# Mutating a minibinder against a VbhA domain protein

Our target is the antitoxin VbhA domain-containing protein from Mesorhizobium.

Target sequence: MMGKQLQQRYMRVTDEKSSFLRDVCKTLRREYGYPAGSEQAMGIANEILALFESGLTDEESLLDAYRRGKV

Starting binder sequence: PSLLELIRRLLAYSSSPNLLMPVESPNPENDIMILLTRTRQSGDVAIYDALVKIGKREFRYEVTKDGDRVSLRRQ

Predicted structure:
Amino acid sequence: MMGKQLQQRYMRVTDEKSSFLRDVCKTLRREYGYPAGSEQAMGIANEILALFESGLTDEESLLDAYRRGKV
Amino acid sequence: PSLLELIRRLLAYSSSPNLLMPVESPNPENDIMILLTRTRQSGDVAIYDALVKIGKREFRYEVTKDGDRVSLRRQ
Repeated sequence: MMGKQLQQRYMRVTDEKSSFLRDVCKTLRREYGYPAGSEQAMGIANEILALFESGLTDEESLLDAYRRGKV
Repeated sequence: PSLLELIRRLLAYSSSPNLLMPVESPNPENDIMILLTRTRQSGDVAIYDALVKIGKREFRYEVTKDGDRVSLRRQ
């Protein structure tokens, strides 16, 4: 239930962190052996984005949370 | 694949208002990252802000999805 102002703030924060999120996604894609541009790689990216939205903003936390969900 | 094709794939993947697609290349100058954020939804029409990074370069587009039609306008 995001208002327009909250959504605009969210876009700015995610924009500033986009390179960071890309690097996290690259690390996991390579770790699990998925091809670049694959559906599986896209799945990682959108799960990482959801974890980031939930409040996990550092690489270790994101990697750990993703890995735990995978087990 | 073209930028338009990548964005179509990302939009087809999920109806989430926030979508991320990194596409790594052997040459890092060709790495692509696409971040879509939905800014407006009215019926079958959805508008997204697209941040596209290719290597170190950054591009912004407005993406309009109208049913099956997807168009880009550079900002």

Nothing here is measured in an experiment: the structures and the effects on binding are all computational predictions.

## S to A at position 16, L to A at position 36

We begin with binder residues S16, in a loop, and L36, on strand 2, neither in steady contact with the target. With both mutations, the binder is predicted to bind more avidly than the starting design, so we keep them.

The alanines make no steady contact either. Elsewhere, binder Y13 gains target E39, binder L35 gains target M11, and binder K53 hydrogen-bonds to the backbone of target D15. The benefit is presumably indirect.

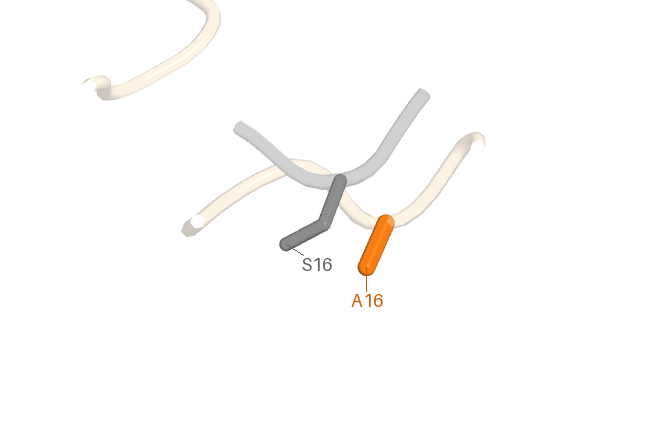
S to A at position 16, with the old side chain gray and the new orange; target residues, blue when shown, are too distant here. The close-ups each come from a single predicted structure, whose polar contacts are dashed; the text goes by what most predictions agree on, which may be fewer bonds.

## E to V at position 24, L to F at position 35

Binder E24, in a loop, lies against target K26 and forms salt bridges with R29 and R30. Binder L35, on strand 2, touches target M11 and T14. After these mutations, predicted binding deteriorates sharply, and we drop them.

V24 only grazes target A36, and F35 finds no steady partner. Losing an acid beside a basic patch is a plausible cost, though we cannot separate the mutations.

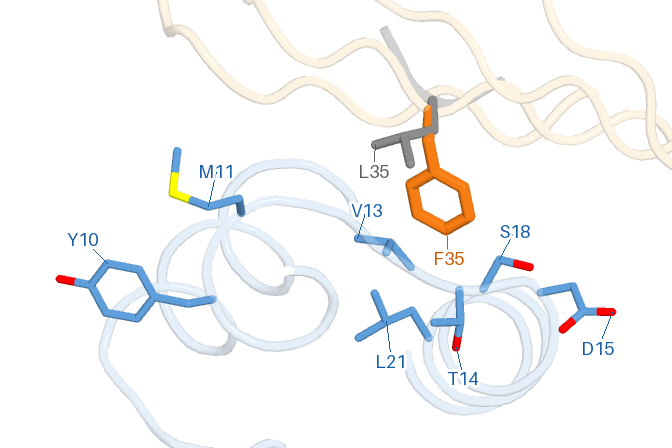
L to F at position 35, with target M11, T14 and D15.

## L to I at position 19, P to F at 22, E to V at 24, D to L at 49

On strand 1, binder L19 brushes target N46 and L49, and binder P22 rests on target A45. E24 meets the basic patch, while binder D49, on strand 3, grazes target M11. Given these mutations, the model expects greatly diminished binding, so we keep none.

The binder shifts. Its F22 reaches target L21, R22, C25 and A45, but position 24 loses its salt bridges and binder N18 loses its hydrogen bond to target E53. These losses may outweigh the new packing.

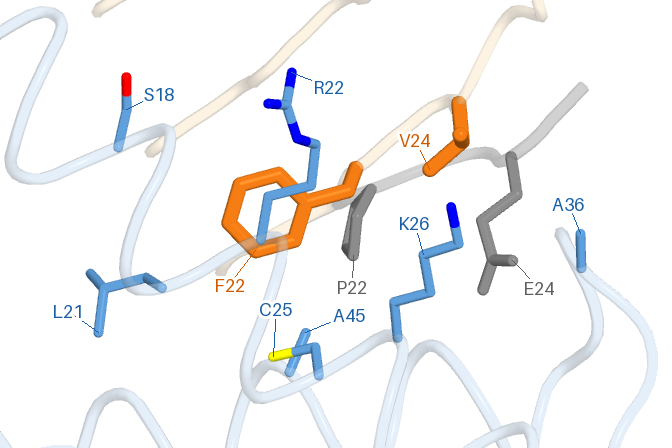
P to F at position 22 and E to V at 24, with target L21, R22, C25 and K26.

## L to Q at position 20, P to D at 22, E to D at 24, L to A at 35

Binder L20, on strand 1, nestles against target A45 and L49 and makes a backbone hydrogen bond to target N46. Binder P22, E24 and L35 meet target A45, the basic patch, and M11 and T14, respectively. With these mutations, contact with the target is predicted to weaken greatly, and we discard them.

No reliable bound arrangement emerges. Stripping so much nonpolar surface from the strands is one possible cause.

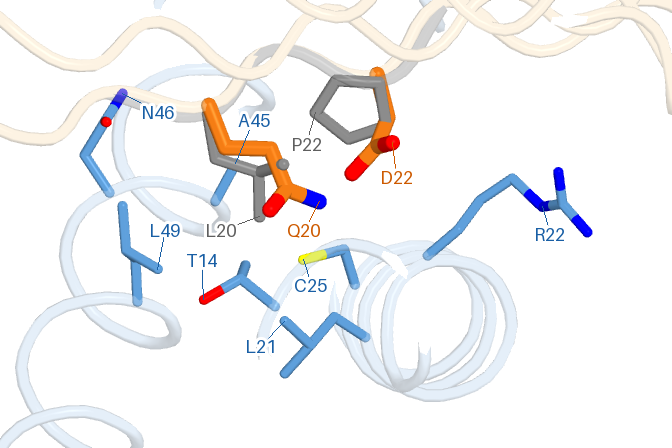
L to Q at position 20 and P to D at 22, overlaid on the earlier pose, with target A45, N46 and L49.

## P to F at position 22, L to F at position 51

Binder P22 touches target A45, and binder L51, on strand 3, leans on target D15. This variant is expected to bind far more avidly than the best design so far, and takes its place.

F22 spreads over target L21, R22 and C25, while F51 meets target V13 and T14. A broad ring probably covers the target helix better than proline does, although this variant does not isolate that mutation.

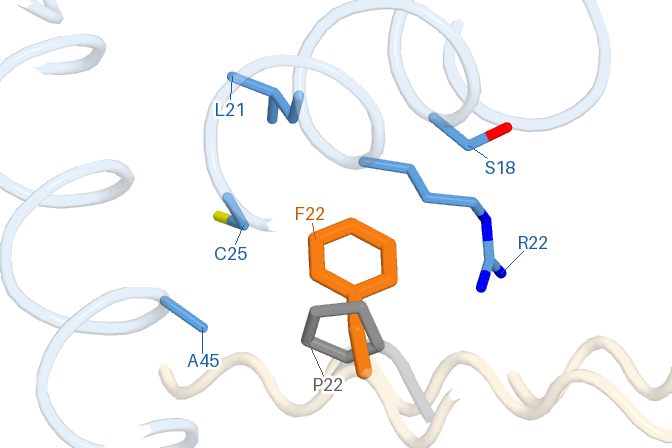
P to F at position 22, with target L21, R22 and C25.

## M to R at position 33, L to F at 35, T to S at 39, R to Q at 60

On strand 2, binder M33 touches target S18, and L35 now only skims target V13 and L49. Binder T39 and R60 have no steady partners. Predicted binding after these mutations remains comparable, so the best design so far stays.

R33 forms a salt bridge with target D15, and F35 settles against target V13 and L49. Notice that attractive new contacts need not bring a net gain.

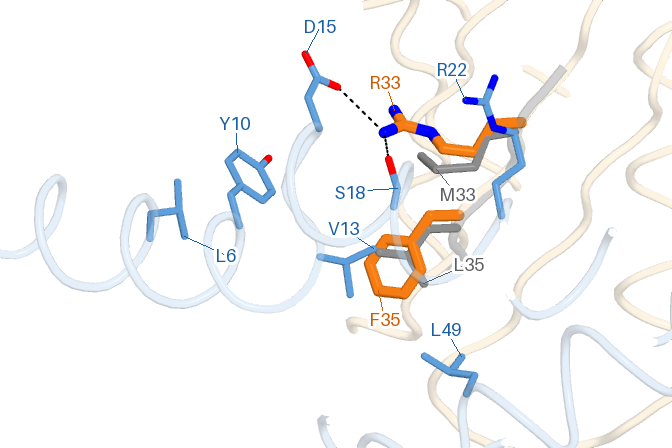
M to R at position 33 and L to F at 35, with target V13, D15, S18 and L49.

## N to H at position 18, K to Y at position 53

Binder N18, on strand 1, hydrogen-bonds to target E53, while binder K53, on strand 3, lightly touches target S18. Given this pair, the model expects diminished binding, and we leave it behind.

H18 touches target L6 and E53 without that hydrogen bond, and Y53 meets target T14. Binder F22 also slips off target L21 and C25. Either loss could contribute.

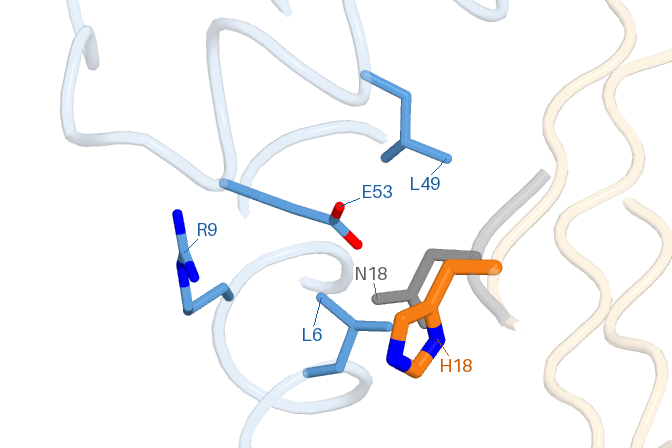
N to H at position 18, with target L6 and E53.

## P to E at position 26, T to S at 39, F to L at 51, S to T at 71

Of these binder residues, only F51 has steady partners, target V13 and T14. When the mutations are applied, modelled contact with the target strengthens, and we carry all four forward.

The restored L51 returns to target D15, S39 grazes target Q7, and E26 and T71 make no steady contact. Binder N18 regains target Y10, and binder L35 regains target M11 and T14. Perhaps the smaller leucine lets the sheet settle, but the credit belongs to the group.

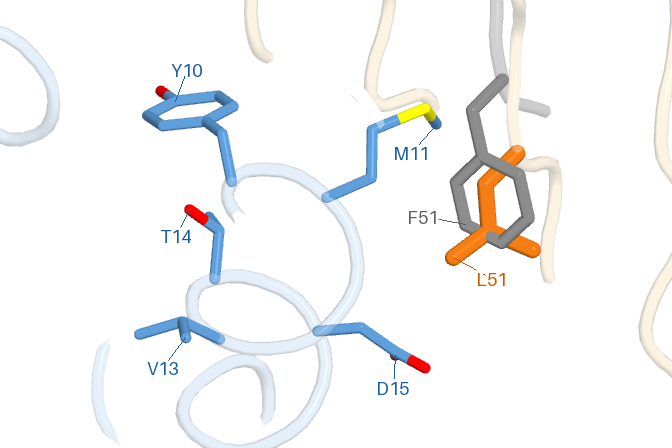
F to L at position 51, with target V13, T14 and D15.

## E to R at position 24, L to Y at position 35

Binder E24 now touches target K26 and pairs with R29, while binder L35 covers target M11 and T14. This variant is predicted to bind far less avidly than the best design so far, so we set it aside.

The model cannot place it with confidence. Arginine facing a basic patch suggests repulsion, and the bulkier tyrosine may add crowding.

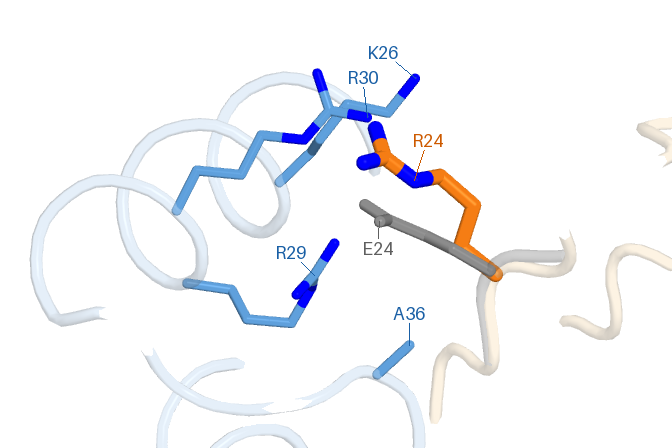
E to R at position 24, overlaid on the earlier pose, with target K26, R29 and R30.

## N to V at position 18, I to W at position 32

Binder N18 touches target Y10 and hydrogen-bonds to E53. Binder I32, on strand 2, makes a backbone hydrogen bond to target R22. Computed binding deteriorates sharply with these mutations, and neither stays.

V18 still touches target Y10, but its side chain cannot hydrogen-bond, and W32 has no steady contact. Binder T37 also loses its hydrogen bonds to target Q7. These polar links probably help align the sheet.

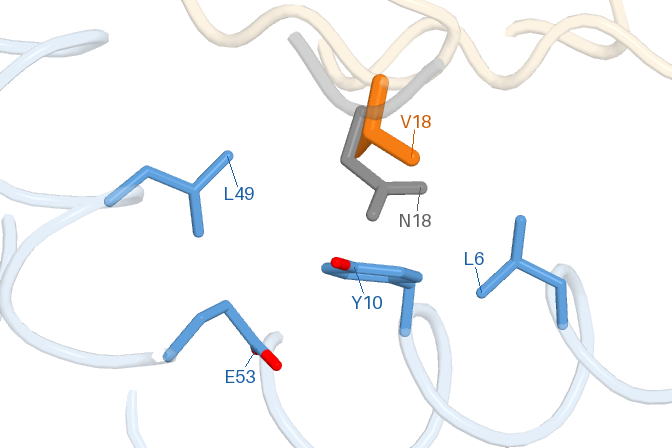
N to V at position 18, with target Y10 and E53.

## N to V at position 18, F to M at 22, R to N at 38, K to R at 53

Binder N18 bonds to target E53, F22 covers target L21, R22 and C25, and binder R38 brushes target Q7. Binder K53 now pairs with target D15 and hydrogen-bonds to S18. Here the model expects greatly diminished binding, so we drop the set.

M22 keeps the ring's partners, but V18 loses the hydrogen bond, and R53 sits near the like-charged target R22. Lost polar pairing and repulsion are plausible causes.

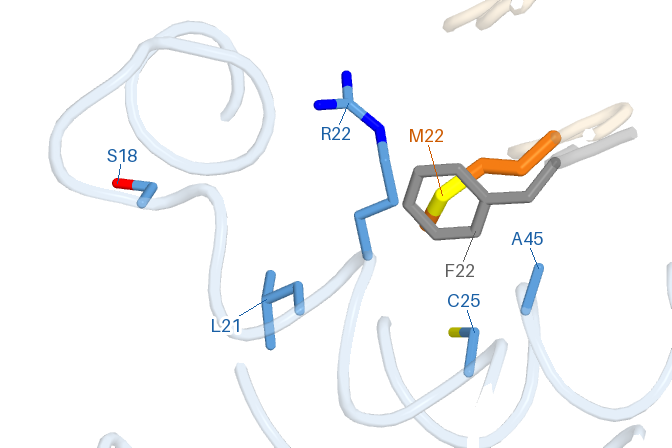
F to M at position 22, with target L21, R22 and C25.

## F to L at position 22, L to I at 35, D to S at 49, A to T at 50

Binder F22 lies around target R22, L35 covers target M11 and T14, and binder A50 skims M11. Binder D49 now forms a salt bridge with target K4 and hydrogen-bonds to Q7. With these mutations, contact is expected to weaken, and we pass them over.

L22 retains only target R22, I35 only target T14, and S49 loses the polar links. Thinner packing and the missing charge may both matter.

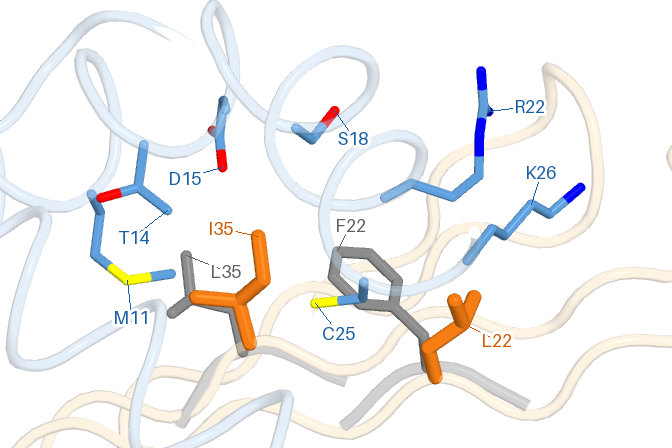
F to L at position 22 and L to I at 35, with target M11, T14, R22 and C25.

## F to Q at position 22, E to I at position 24

Binder F22 sits against target L21, R22 and C25, and binder E24 against target K26 and R29. The mutated binder is predicted to bind far less avidly than the best design so far, and is dropped.

Its placement is uncertain. Giving up both the ring and the acid probably leaves little to hold this stretch of target helix.

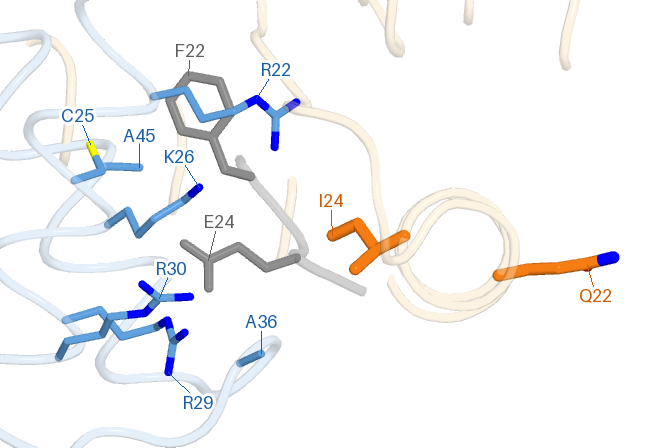
F to Q at position 22 and E to I at 24, overlaid on the earlier pose, with target C25, K26 and R29.

## L to W at position 20, F to Y at position 22

Binder L20 fits against target A45 and L49, while binder F22 covers target L21, R22 and C25. After both side chains grow, predicted binding deteriorates greatly, so we keep neither.

There is no dependable pose to inspect. Tryptophan may be too bulky, and tyrosine's hydroxyl may be awkward to bury.

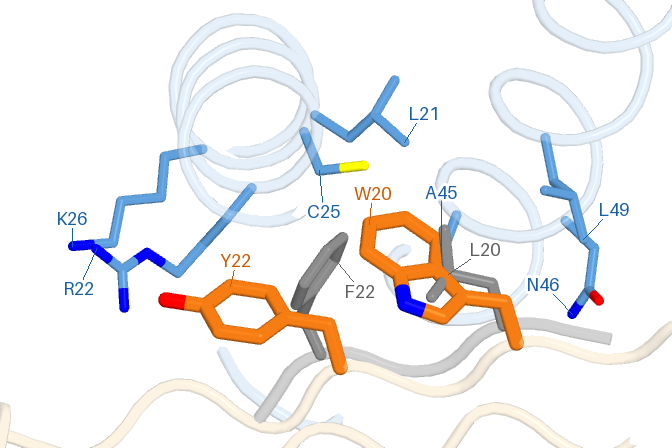
L to W at position 20 and F to Y at 22, with target L21, C25, A45 and L49.

## R to M at position 9, L to W at position 20

Binder R9, on helix 1, grazes target G37 and M42, and binder L20 meets target A45, N46 and L49. Given this pair, the model expects much diminished binding, and we discard it.

W20 keeps leucine's partners and also reaches target L21 and C25. But the binder shifts: its F22 loses target L21, and its N18 loses target Y10 and E53. The large ring seems to compete with F22 for room.

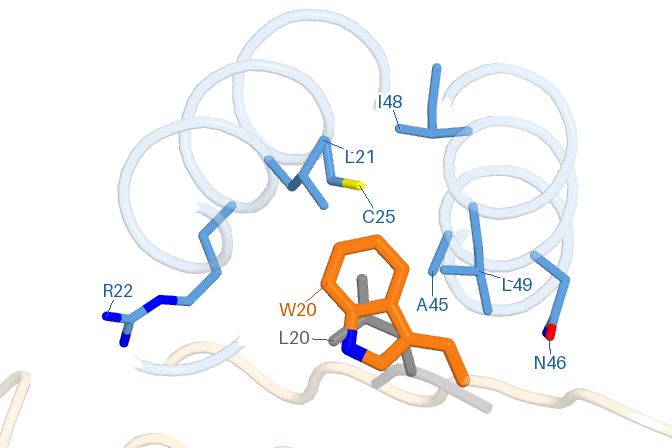
L to W at position 20, with target L21, C25, A45 and L49.

## F to D at position 22, L to N at position 35

Binder F22 rests on target L21, R22 and C25, and binder L35 on target M11 and T14. When both become polar, contact with the target is predicted to weaken, so neither is kept.

D22 forms a salt bridge with target R22, while N35 merely brushes target L49. The new charge pair apparently cannot repay the lost packing.

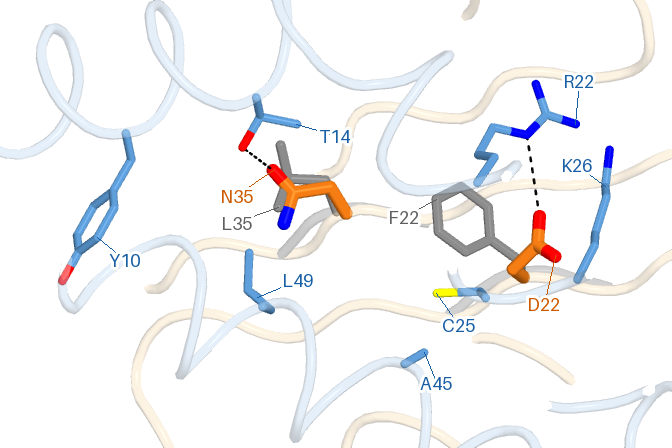
F to D at position 22 and L to N at 35, with target T14, R22 and L49.

## The mutations carried forward

The overall best design has S to A at position 16, P to F at 22, P to E at 26, L to A at 36, T to S at 39 and S to T at 71. Its interface is modelled with confidence, and it is predicted to bind far better than the start.

Final binder sequence: PSLLELIRRLLAYSSAPNLLMFVESENPENDIMILATRSRQSGDVAIYDALVKIGKREFRYEVTKDGDRVTLRRQ

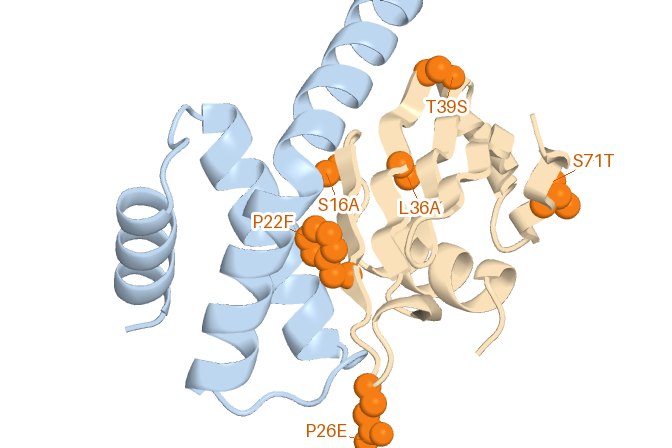
The whole final complex, with the target pale blue, the binder pale orange and side chains that differ from the start as orange spheres.

So what does this target want? Our mutations always come in groups, so each preference is an inference.

The predictions favor well-fitted nonpolar side chains on the binder's strands: leucine at 20 against target A45 and L49, phenylalanine at 22 against target L21, R22 and C25, and leucine at 35 against target M11 and T14, though one variant tolerates phenylalanine there. Leucine suffices at 51. Binder L10 and Y13, never varied, add packing around target M42.

Around that core, they favor matched polar partners: binder E24 with target R29, binder N18 with target E53, binder D49 with target K4, binder K53 with target D15 and S18, and binder T37 with target Q7.

They argue against replacing glutamate at 24, losing the hydrogen bond at 18, putting tryptophan or glutamine at 20, and making 22 smaller or polar. Above all, they favor adding packing while preserving the hydrogen bonds and salt bridges around it.